User: A glutamate on a helix of this target, an HPt domain-containing protein from Nitrosopumilus sp., sits right beside a hydrophobic patch. How does my nanobody meet that surface?

Target: MSDEFIKIATEEINEEISELDKLLSTCQNDANIFSSADKFQQHTHKIKGLSPMMGKEELDSFSAILDSLLKKMIGGMTINGIFNDMRDSVSLMKQSMSEPDCDLAEIKSRISKSLNNLK

Starting nanobody: QVQLVESGGGLVQAGGSLRLSCAVSGRTFSTLTMGWFRQAPGKEREFVAGISSSGRITYVADSAKGRFTISRDNAKNSVYLQMDSLKPEDTALYYCAANPEGLLQIILDQGAVDYWGQGTQVTVSS

This is the structural model for those sequences.
């Protein structure tokens, strides 16, 4: 992939993370996350689609799991502690874009456990 | 459903200008990545220009860079292609395109386009 296309993908992902950050700033609790889950999911959907094109394997797998959780919330599921999990998720996604060794394992584990418990 | 309706095509002499418009209905326009493709007779359809859902990120194909400008007006649910310094090789059917995914995907693969317009003809005479 050309350097120009890598720059475009990077800018798009960063814009979506910035939009997640802005949306999160209008939230104060879990209920606010739930009521805005469709808006959050629109951004995680785009990040999930773009991450493989940049070869960001960790961001790709994390955004897919987060996107799946948000889809469940759109379907009516609620998750205790989701506000803190979303705040941590957005912060770590942002960090992963500038730090190639950013470790997403802990947050992925928390989101995966929440996703499994909704069944 | 999403519907895309292009307008603004026509016949113009080389060196002239045209502005294409695409009106979008049936879904929230502000969530869609938008683009323009073109197809000359006997050739494959090719990417011309694209714009992110926010309007902040644009990309124009090398053949049109510096001459074509893409923009959007989310209040009017419309995307535009300003075409300046037109050349005979710009003659083509121009299609409005959209997807909810992202700009890079439609730049790299027109199969990523979810919605197409009917096309508007641009003819540039020498």
């Amino acid at each position: 992939m050309s350097d120009e296309f890598i720059k475009i993908a990077t800018e798009e992902i960063n814009e979506e993370i910035s939009e997640l950050d802005k949306l999160l700033s209008t939230c104060q609790n879990d209920a606010n996350i739930f009521s805005s889950a469709d808006k959050f999911q629109q951004h995680t959907h785009k990040i999930k689609g773009l991450s493989p094109m940049m070869g960001k394997e960790e961001l790709d797998s994390f955004s897919a799991i987060l996107d799946s959780l948000l889809k469940k919330m759109i379907g009516g599921m609620t998750i205790n502690g989701i506000f803190n999990d979303m705040r941590d998720s957005v912060s770590l996604m942002k960090q992963s874009m500038s730090e190639p060794d950013c470790d997403l394992a802990e947050i992925k584990s928390r989101i995966s456990k929440s996703l499994n418990n909704l069944k | 459903q999403v519907q895309l309706v292009e307008s603004g095509g026509g016949l113009v002499q080389a060196g002239g200008s045209l502005r294409l418009s695409c009106a979008v209905s049936g879904r929230t326009f502000s969530t869609l990545t938008m683009g323009w493709f073109r197809q000359a007779p006997g050739k494959e359809r090719e990417f011309v220009a694209g714009i992110s859902s926010s309007g902040r990120i644009t990309y124009v194909a090398d053949s049109a860079k510096g001459r074509f400008t893409i923009s959007r007006d989310n209040a009017k649910n419309s995307v535009y292609l300003q075409m300046d310094s037109l050349k005979p090789e710009d003659t083509a059917l121009y299609y409005c395109a959209a997807n909810p995914e992202g700009l890079l995907q439609i730049i790299l693969d027109q199969g990523a386009v979810d919605y197409w317009g009917q096309g508007t003809q641009v003819t540039v005479s020498s």

Expert: That glutamate is target E12, which hydrogen-bonds to the backbone of binder L103 and L104 in CDR3, numbering sequentially along each chain. Binder L104, I107 and L108 gather around target F5, while CDR2 reaches target E11 and E15. Every structure here, and every gain, loss or lack of change, is a computed estimate rather than a measurement.

User: What does T31->N + E101->Q + L104->K do to the binder?

Expert: It is predicted to be very harmful. Originally, the T31 backbone in CDR1 bonds to target K46, E101 bonds to target H45, and L104 lies against target M1, F5, A9 and M53. The variant has no reliable placement. Putting a charge in that greasy patch is a plausible cause, though the substitutions are not separated.

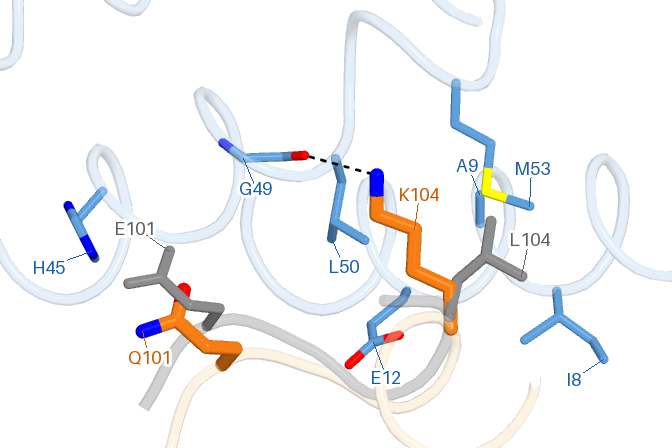
Binder L104->K and E101->Q, with old side chains gray, new ones orange, and target residues including E12, H45 and M53 blue. Throughout, dashed lines are the polar contacts of just the one model drawn; some don't hold up in repeat predictions, and the text doesn't count them.

User: And I106->F + I107->R?

Expert: This design underperforms badly in silico. In the starting CDR3, I106 has no lasting contact and I107 rests on target F5; afterward, the pose is uncertain. Arginine may be a poor partner for that ring, but either substitution could be responsible.

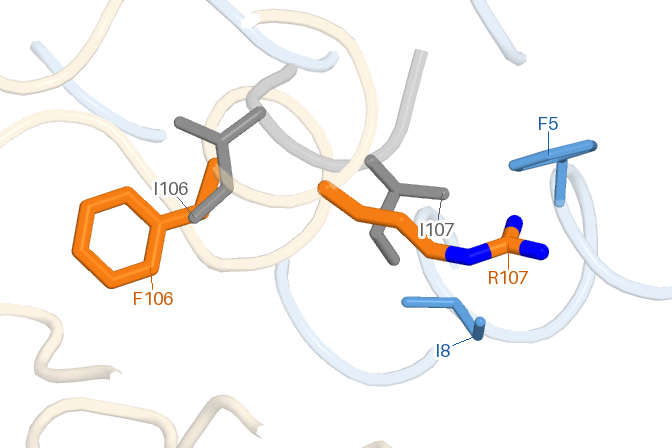
Binder I107->R and I106->F with target F5 and I8.

User: What about I106->R alone?

Expert: It is predicted to destabilize the complex greatly. No dependable pose emerges, and since the isoleucine has no steady contact to lose, the contacts do not explain why.

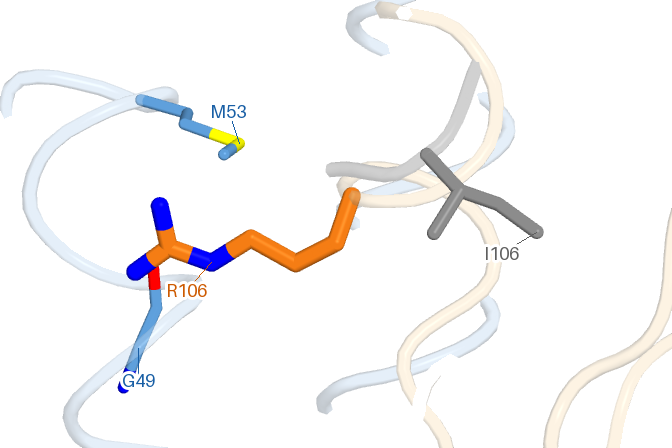
Binder I106->R with target G49 and M53.

User: How does Q105->L fare?

Expert: It falls far short of the starting design in silico. This CDR3 glutamine bonds to the backbone of target G49 and leans on target M53. A leucine side chain cannot make that bond, which may be why, in this sequence, the binder finds no convincing position.

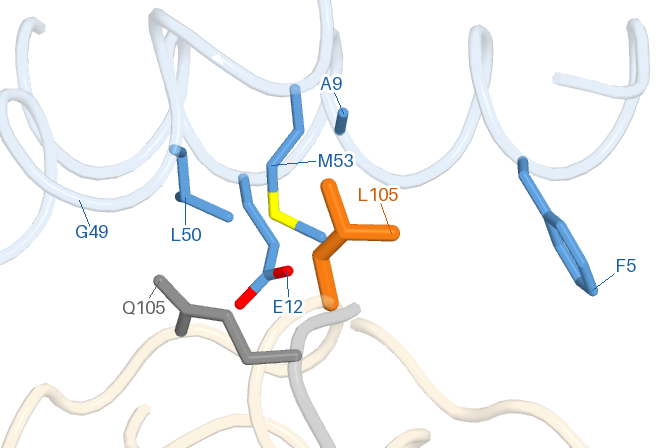
Binder Q105->L, laid onto the earlier pose, with target F5, G49 and M53.

User: What happens with S52->N?

Expert: It is predicted to be helpful. In CDR2, serine only grazes target E15, whereas asparagine hydrogen-bonds to it, probably because the longer side chain brings a donor within reach of the carboxylate. This design becomes the current lead.

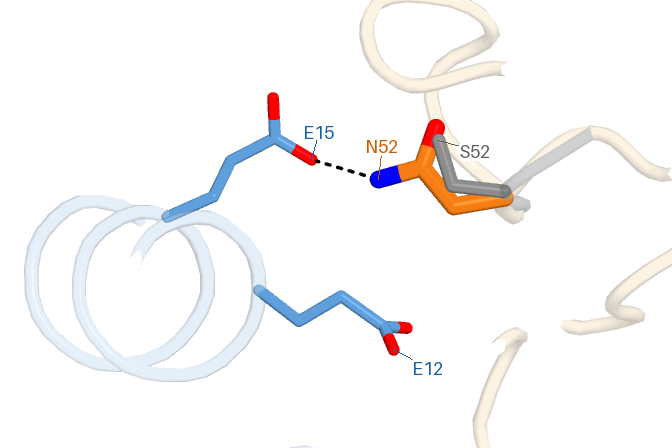
Binder S52->N with target E12 and E15.

User: Suppose it also gets E101->R + G102->A + I107->V?

Expert: The set is predicted to be harmless, with no real gain, and is not kept. In CDR3, R101 gives up the bond to target H45, A102 gains packing on target L50, and V107 still meets target F5. Elsewhere, binder T31 picks up target Q42, binder L104 leaves target M1, and binder Q105 loses its hydrogen bond. Gains and losses may cancel.

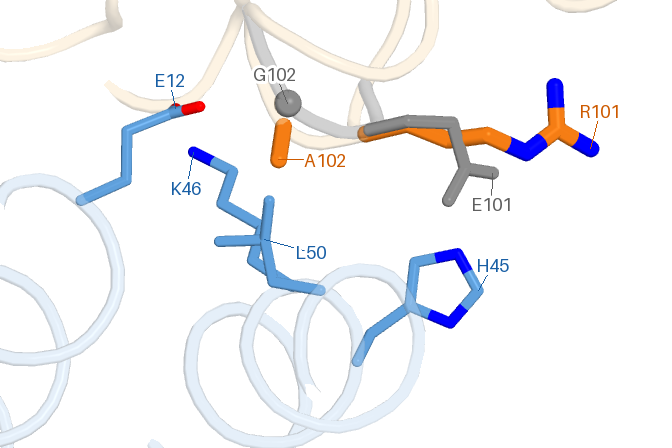
Binder E101->R and G102->A with target H45, K46 and L50.

User: How about I57->R + P100->D + I107->L?

Expert: A large destabilization is predicted. I57 in CDR2 lies along target E11 and E12, while arginine merely brushes target E11 and E15. In CDR3, position 100 stays marginal and L107 keeps touching target F5. Binder Y59 loses that ring, and binder framework K65 loses its salt bridge to target E4. Lost packing may outweigh any attraction between arginine and this acidic surface.

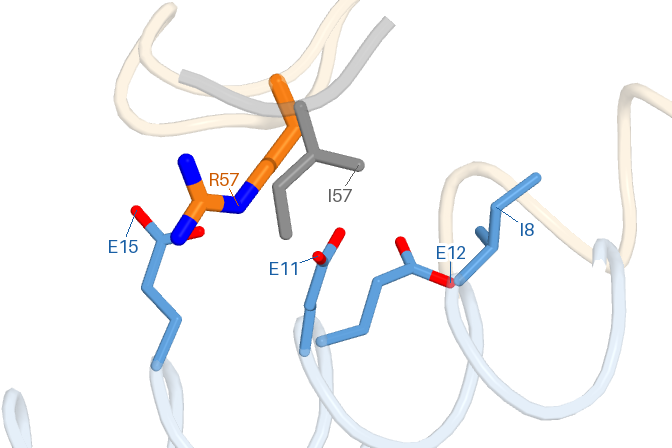
Binder I57->R with target E11, E12 and E15.

User: What comes of S53->W + Q105->L + A112->D?

Expert: This design outperforms the current lead in silico and replaces it. The pose shifts. In CDR2, W53 trades serine's bond to target K46 for a bond to target E16 and packing on target E19. L105 loses the bond to target G49 but settles among target F5, I8, A9, L50 and M53, with its backbone bonding to target E12. D112 in CDR3, like the alanine, makes no steady contact.

Binder L103 now nestles against target E12, K46 and L50, while binder T31, Y59 and E101 shed contacts. Since Q105->L alone is predicted to be very harmful in the starting design, leucine seems to need this changed setting, perhaps a pose encouraged by W53.

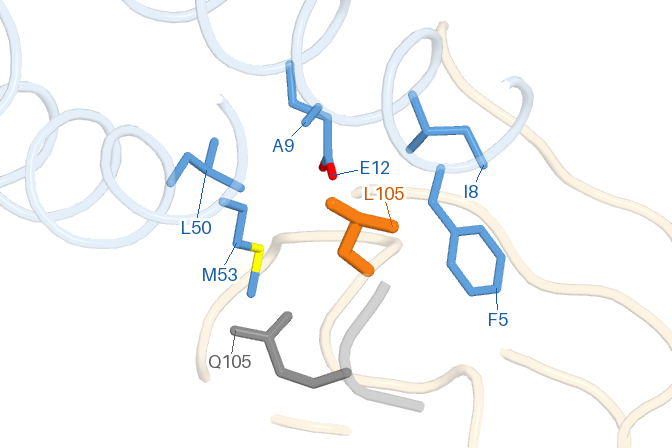
Binder Q105->L, with the old binder laid onto the new pose, beside target F5, I8, E12, L50 and M53.

User: And I57->G + Y59->N?

Expert: That pair is predicted to be severely harmful. Glycine abandons isoleucine's packing on target E11, E12 and E15, and asparagine hardly reaches target E4 and I8, which tyrosine covers. This stretch of CDR2 appears to need bulk.

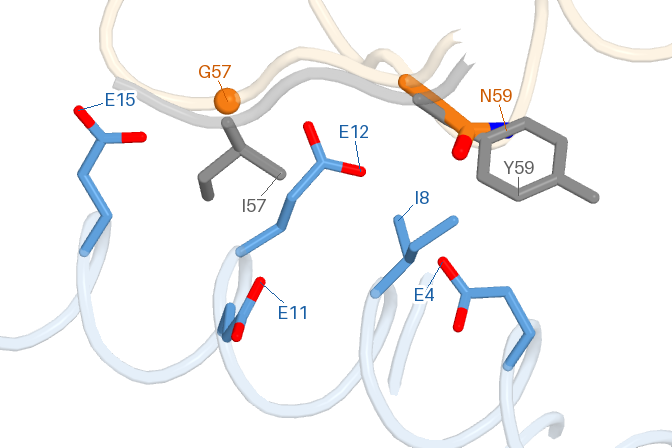
Binder I57->G and Y59->N with target E4, I8, E11, E12 and E15.

User: What does T33->A + T58->K do?

Expert: It is predicted to stabilize the complex, and both substitutions carry forward. Neither position 33 in CDR1 nor 58 in CDR2 steadily touches the target before or after, so the contacts leave the gain unexplained.

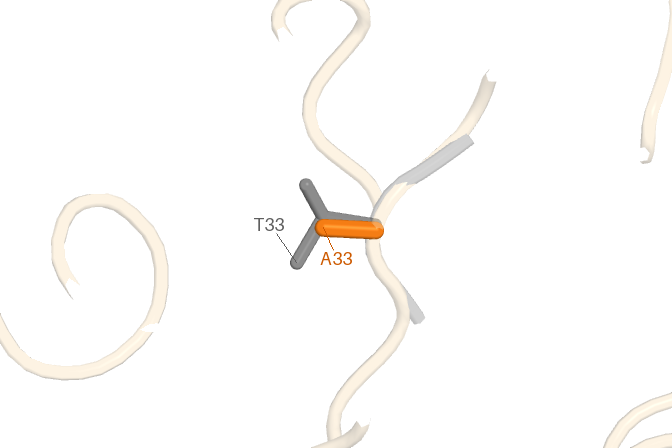
Binder T33->A, with no target residue close enough to draw.

User: How does I57->P + L105->I compare?

Expert: In silico, it underperforms the current lead by a wide margin. The outgoing residues cover the target's glutamates and hydrophobic patch, respectively, and the variant cannot be placed with confidence. Proline may distort CDR2, or isoleucine, branching nearer the backbone, may fit poorly in leucine's place.

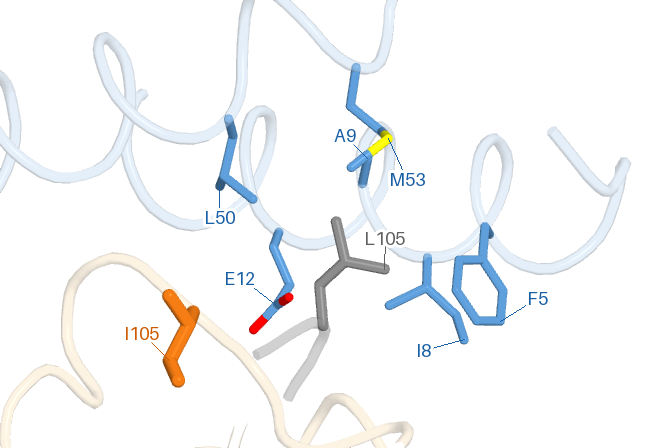
Binder L105->I, laid onto the earlier pose, with target F5, I8, L50 and M53.

User: What about P100->A?

Expert: It is predicted to be harmless, leaving the current lead in place. Neither residue at this CDR3 position holds a target contact, and added packing of binder W53 on target E16 brings no clear benefit.

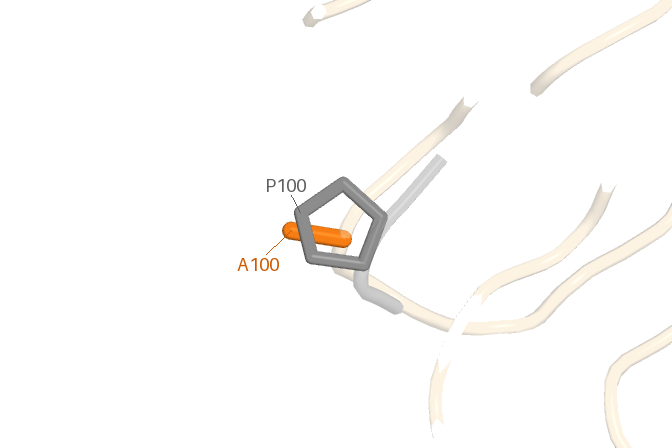
Binder P100->A, with no target residue near enough to show.

User: And L103->R + L104->V + L105->F?

Expert: These are predicted to destabilize the complex strongly. The leucines form the heart of the CDR3 interface: L103 against target K46 and L50, L104 against target I8, and L105 in the hydrophobic patch. No trustworthy pose remains, suggesting that added charge, altered shape or both spoil the fit.

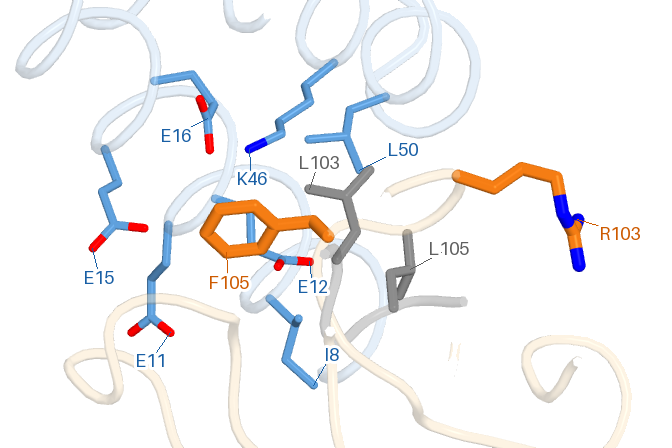
Binder L105->F and L103->R, laid onto the earlier pose, with target I8, E12, K46 and L50.

User: What happens with G102->D + L103->F + L105->M?

Expert: The design underperforms heavily in silico, and its pose is unresolved. Binder G102 skims target E12, so aspartate there could be repelled. Phenylalanine and methionine are hydrophobic, but may not reproduce the leucines' fit around target L50.

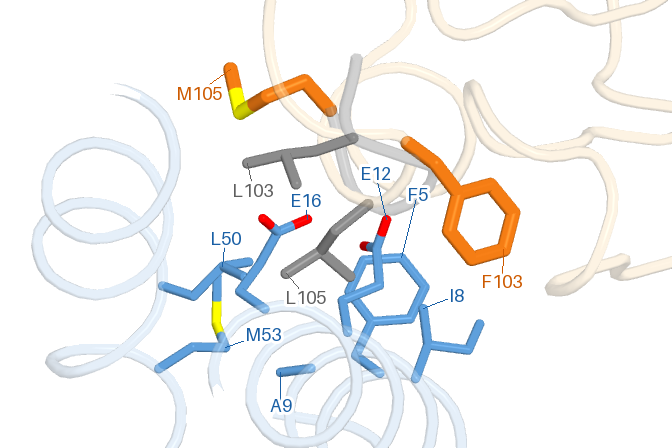
Binder L105->M and L103->F, laid onto the earlier pose, with target F5, E12, L50 and M53.

User: How about N52->R + I57->T + L105->S?

Expert: The combination is predicted to be highly harmful, with no settled placement. It replaces the asparagine bonded to target E15 and makes the packing residues at 57 and 105 smaller and polar. Reduced hydrophobic coverage is a likely contributor.

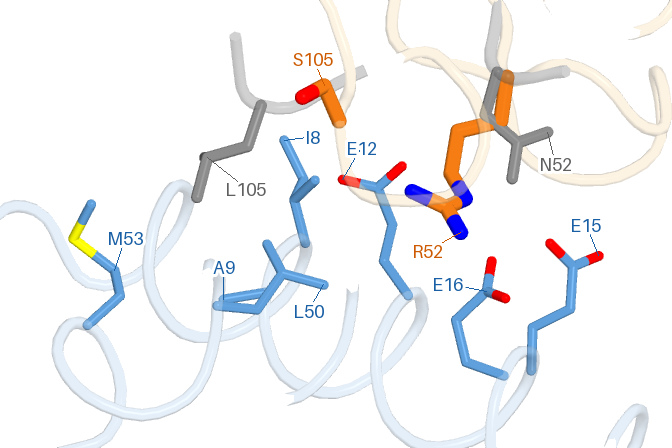
Binder L105->S and N52->R, laid onto the earlier pose, with target E12, E15, L50 and M53.

User: What does P100->A + I106->R + V113->I do?

Expert: It is predicted to be helpful and becomes the current lead. Unlike isoleucine, R106 reaches the target, hydrogen-bonding to the backbone of G49. The other CDR3 positions, 100 and 113, still lack steady contacts. P100->A alone is neutral, so the new bond is an attractive explanation, though V113->I may contribute. Given how poorly I106->R fares in the starting design, arginine may depend on the shifted pose or its accompanying substitutions.

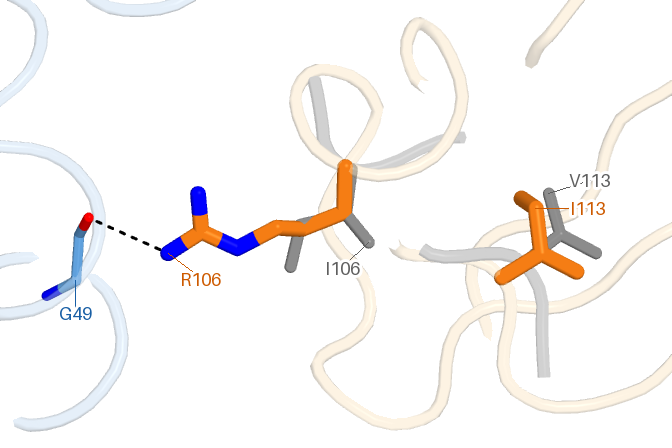
Binder I106->R and V113->I with target G49.

User: Which design is best overall?

Expert: The current lead, which far outperforms the start in silico and has a confidently predicted interface. It carries T33->A + S52->N + S53->W + T58->K + P100->A + Q105->L + I106->R + A112->D + V113->I.

Its sequence: QVQLVESGGGLVQAGGSLRLSCAVSGRTFSTLAMGWFRQAPGKEREFVAGINWSGRIKYVADSAKGRFTISRDNAKNSVYLQMDSLKPEDTALYYCAANAEGLLLRILDQGDIDYWGQGTQVTVSS

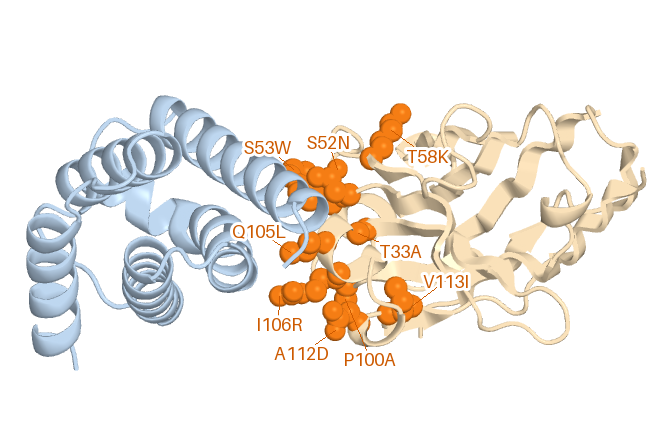
The whole final complex, with the target pale blue, the binder pale orange and side chains that differ from the start as orange spheres.

User: So what does this target want from a binder?

Expert: The predictions favor leucines at binder 103, 104 and 105, covering the patch around target F5, I8, L50 and M53 while the loop's backbone bonds to target E12. Binder L108 adds packing on target F5, and in this pose binder R106 donates a hydrogen bond to target G49.

In CDR2, they favor donors facing the target's E15, E16 and E19, supplied by binder N52, W53, S54 and the salt-bridging R56, alongside substantial packing side chains such as I57 and Y59.

They disfavor designs that shrink binder 57 and 59, or that charge or reshape the central leucines, although that evidence comes from combined substitutions. Choices at binder 105 and 106 are best judged with the surrounding sequence, since the same substitution can appear in both a predicted loss and a predicted gain.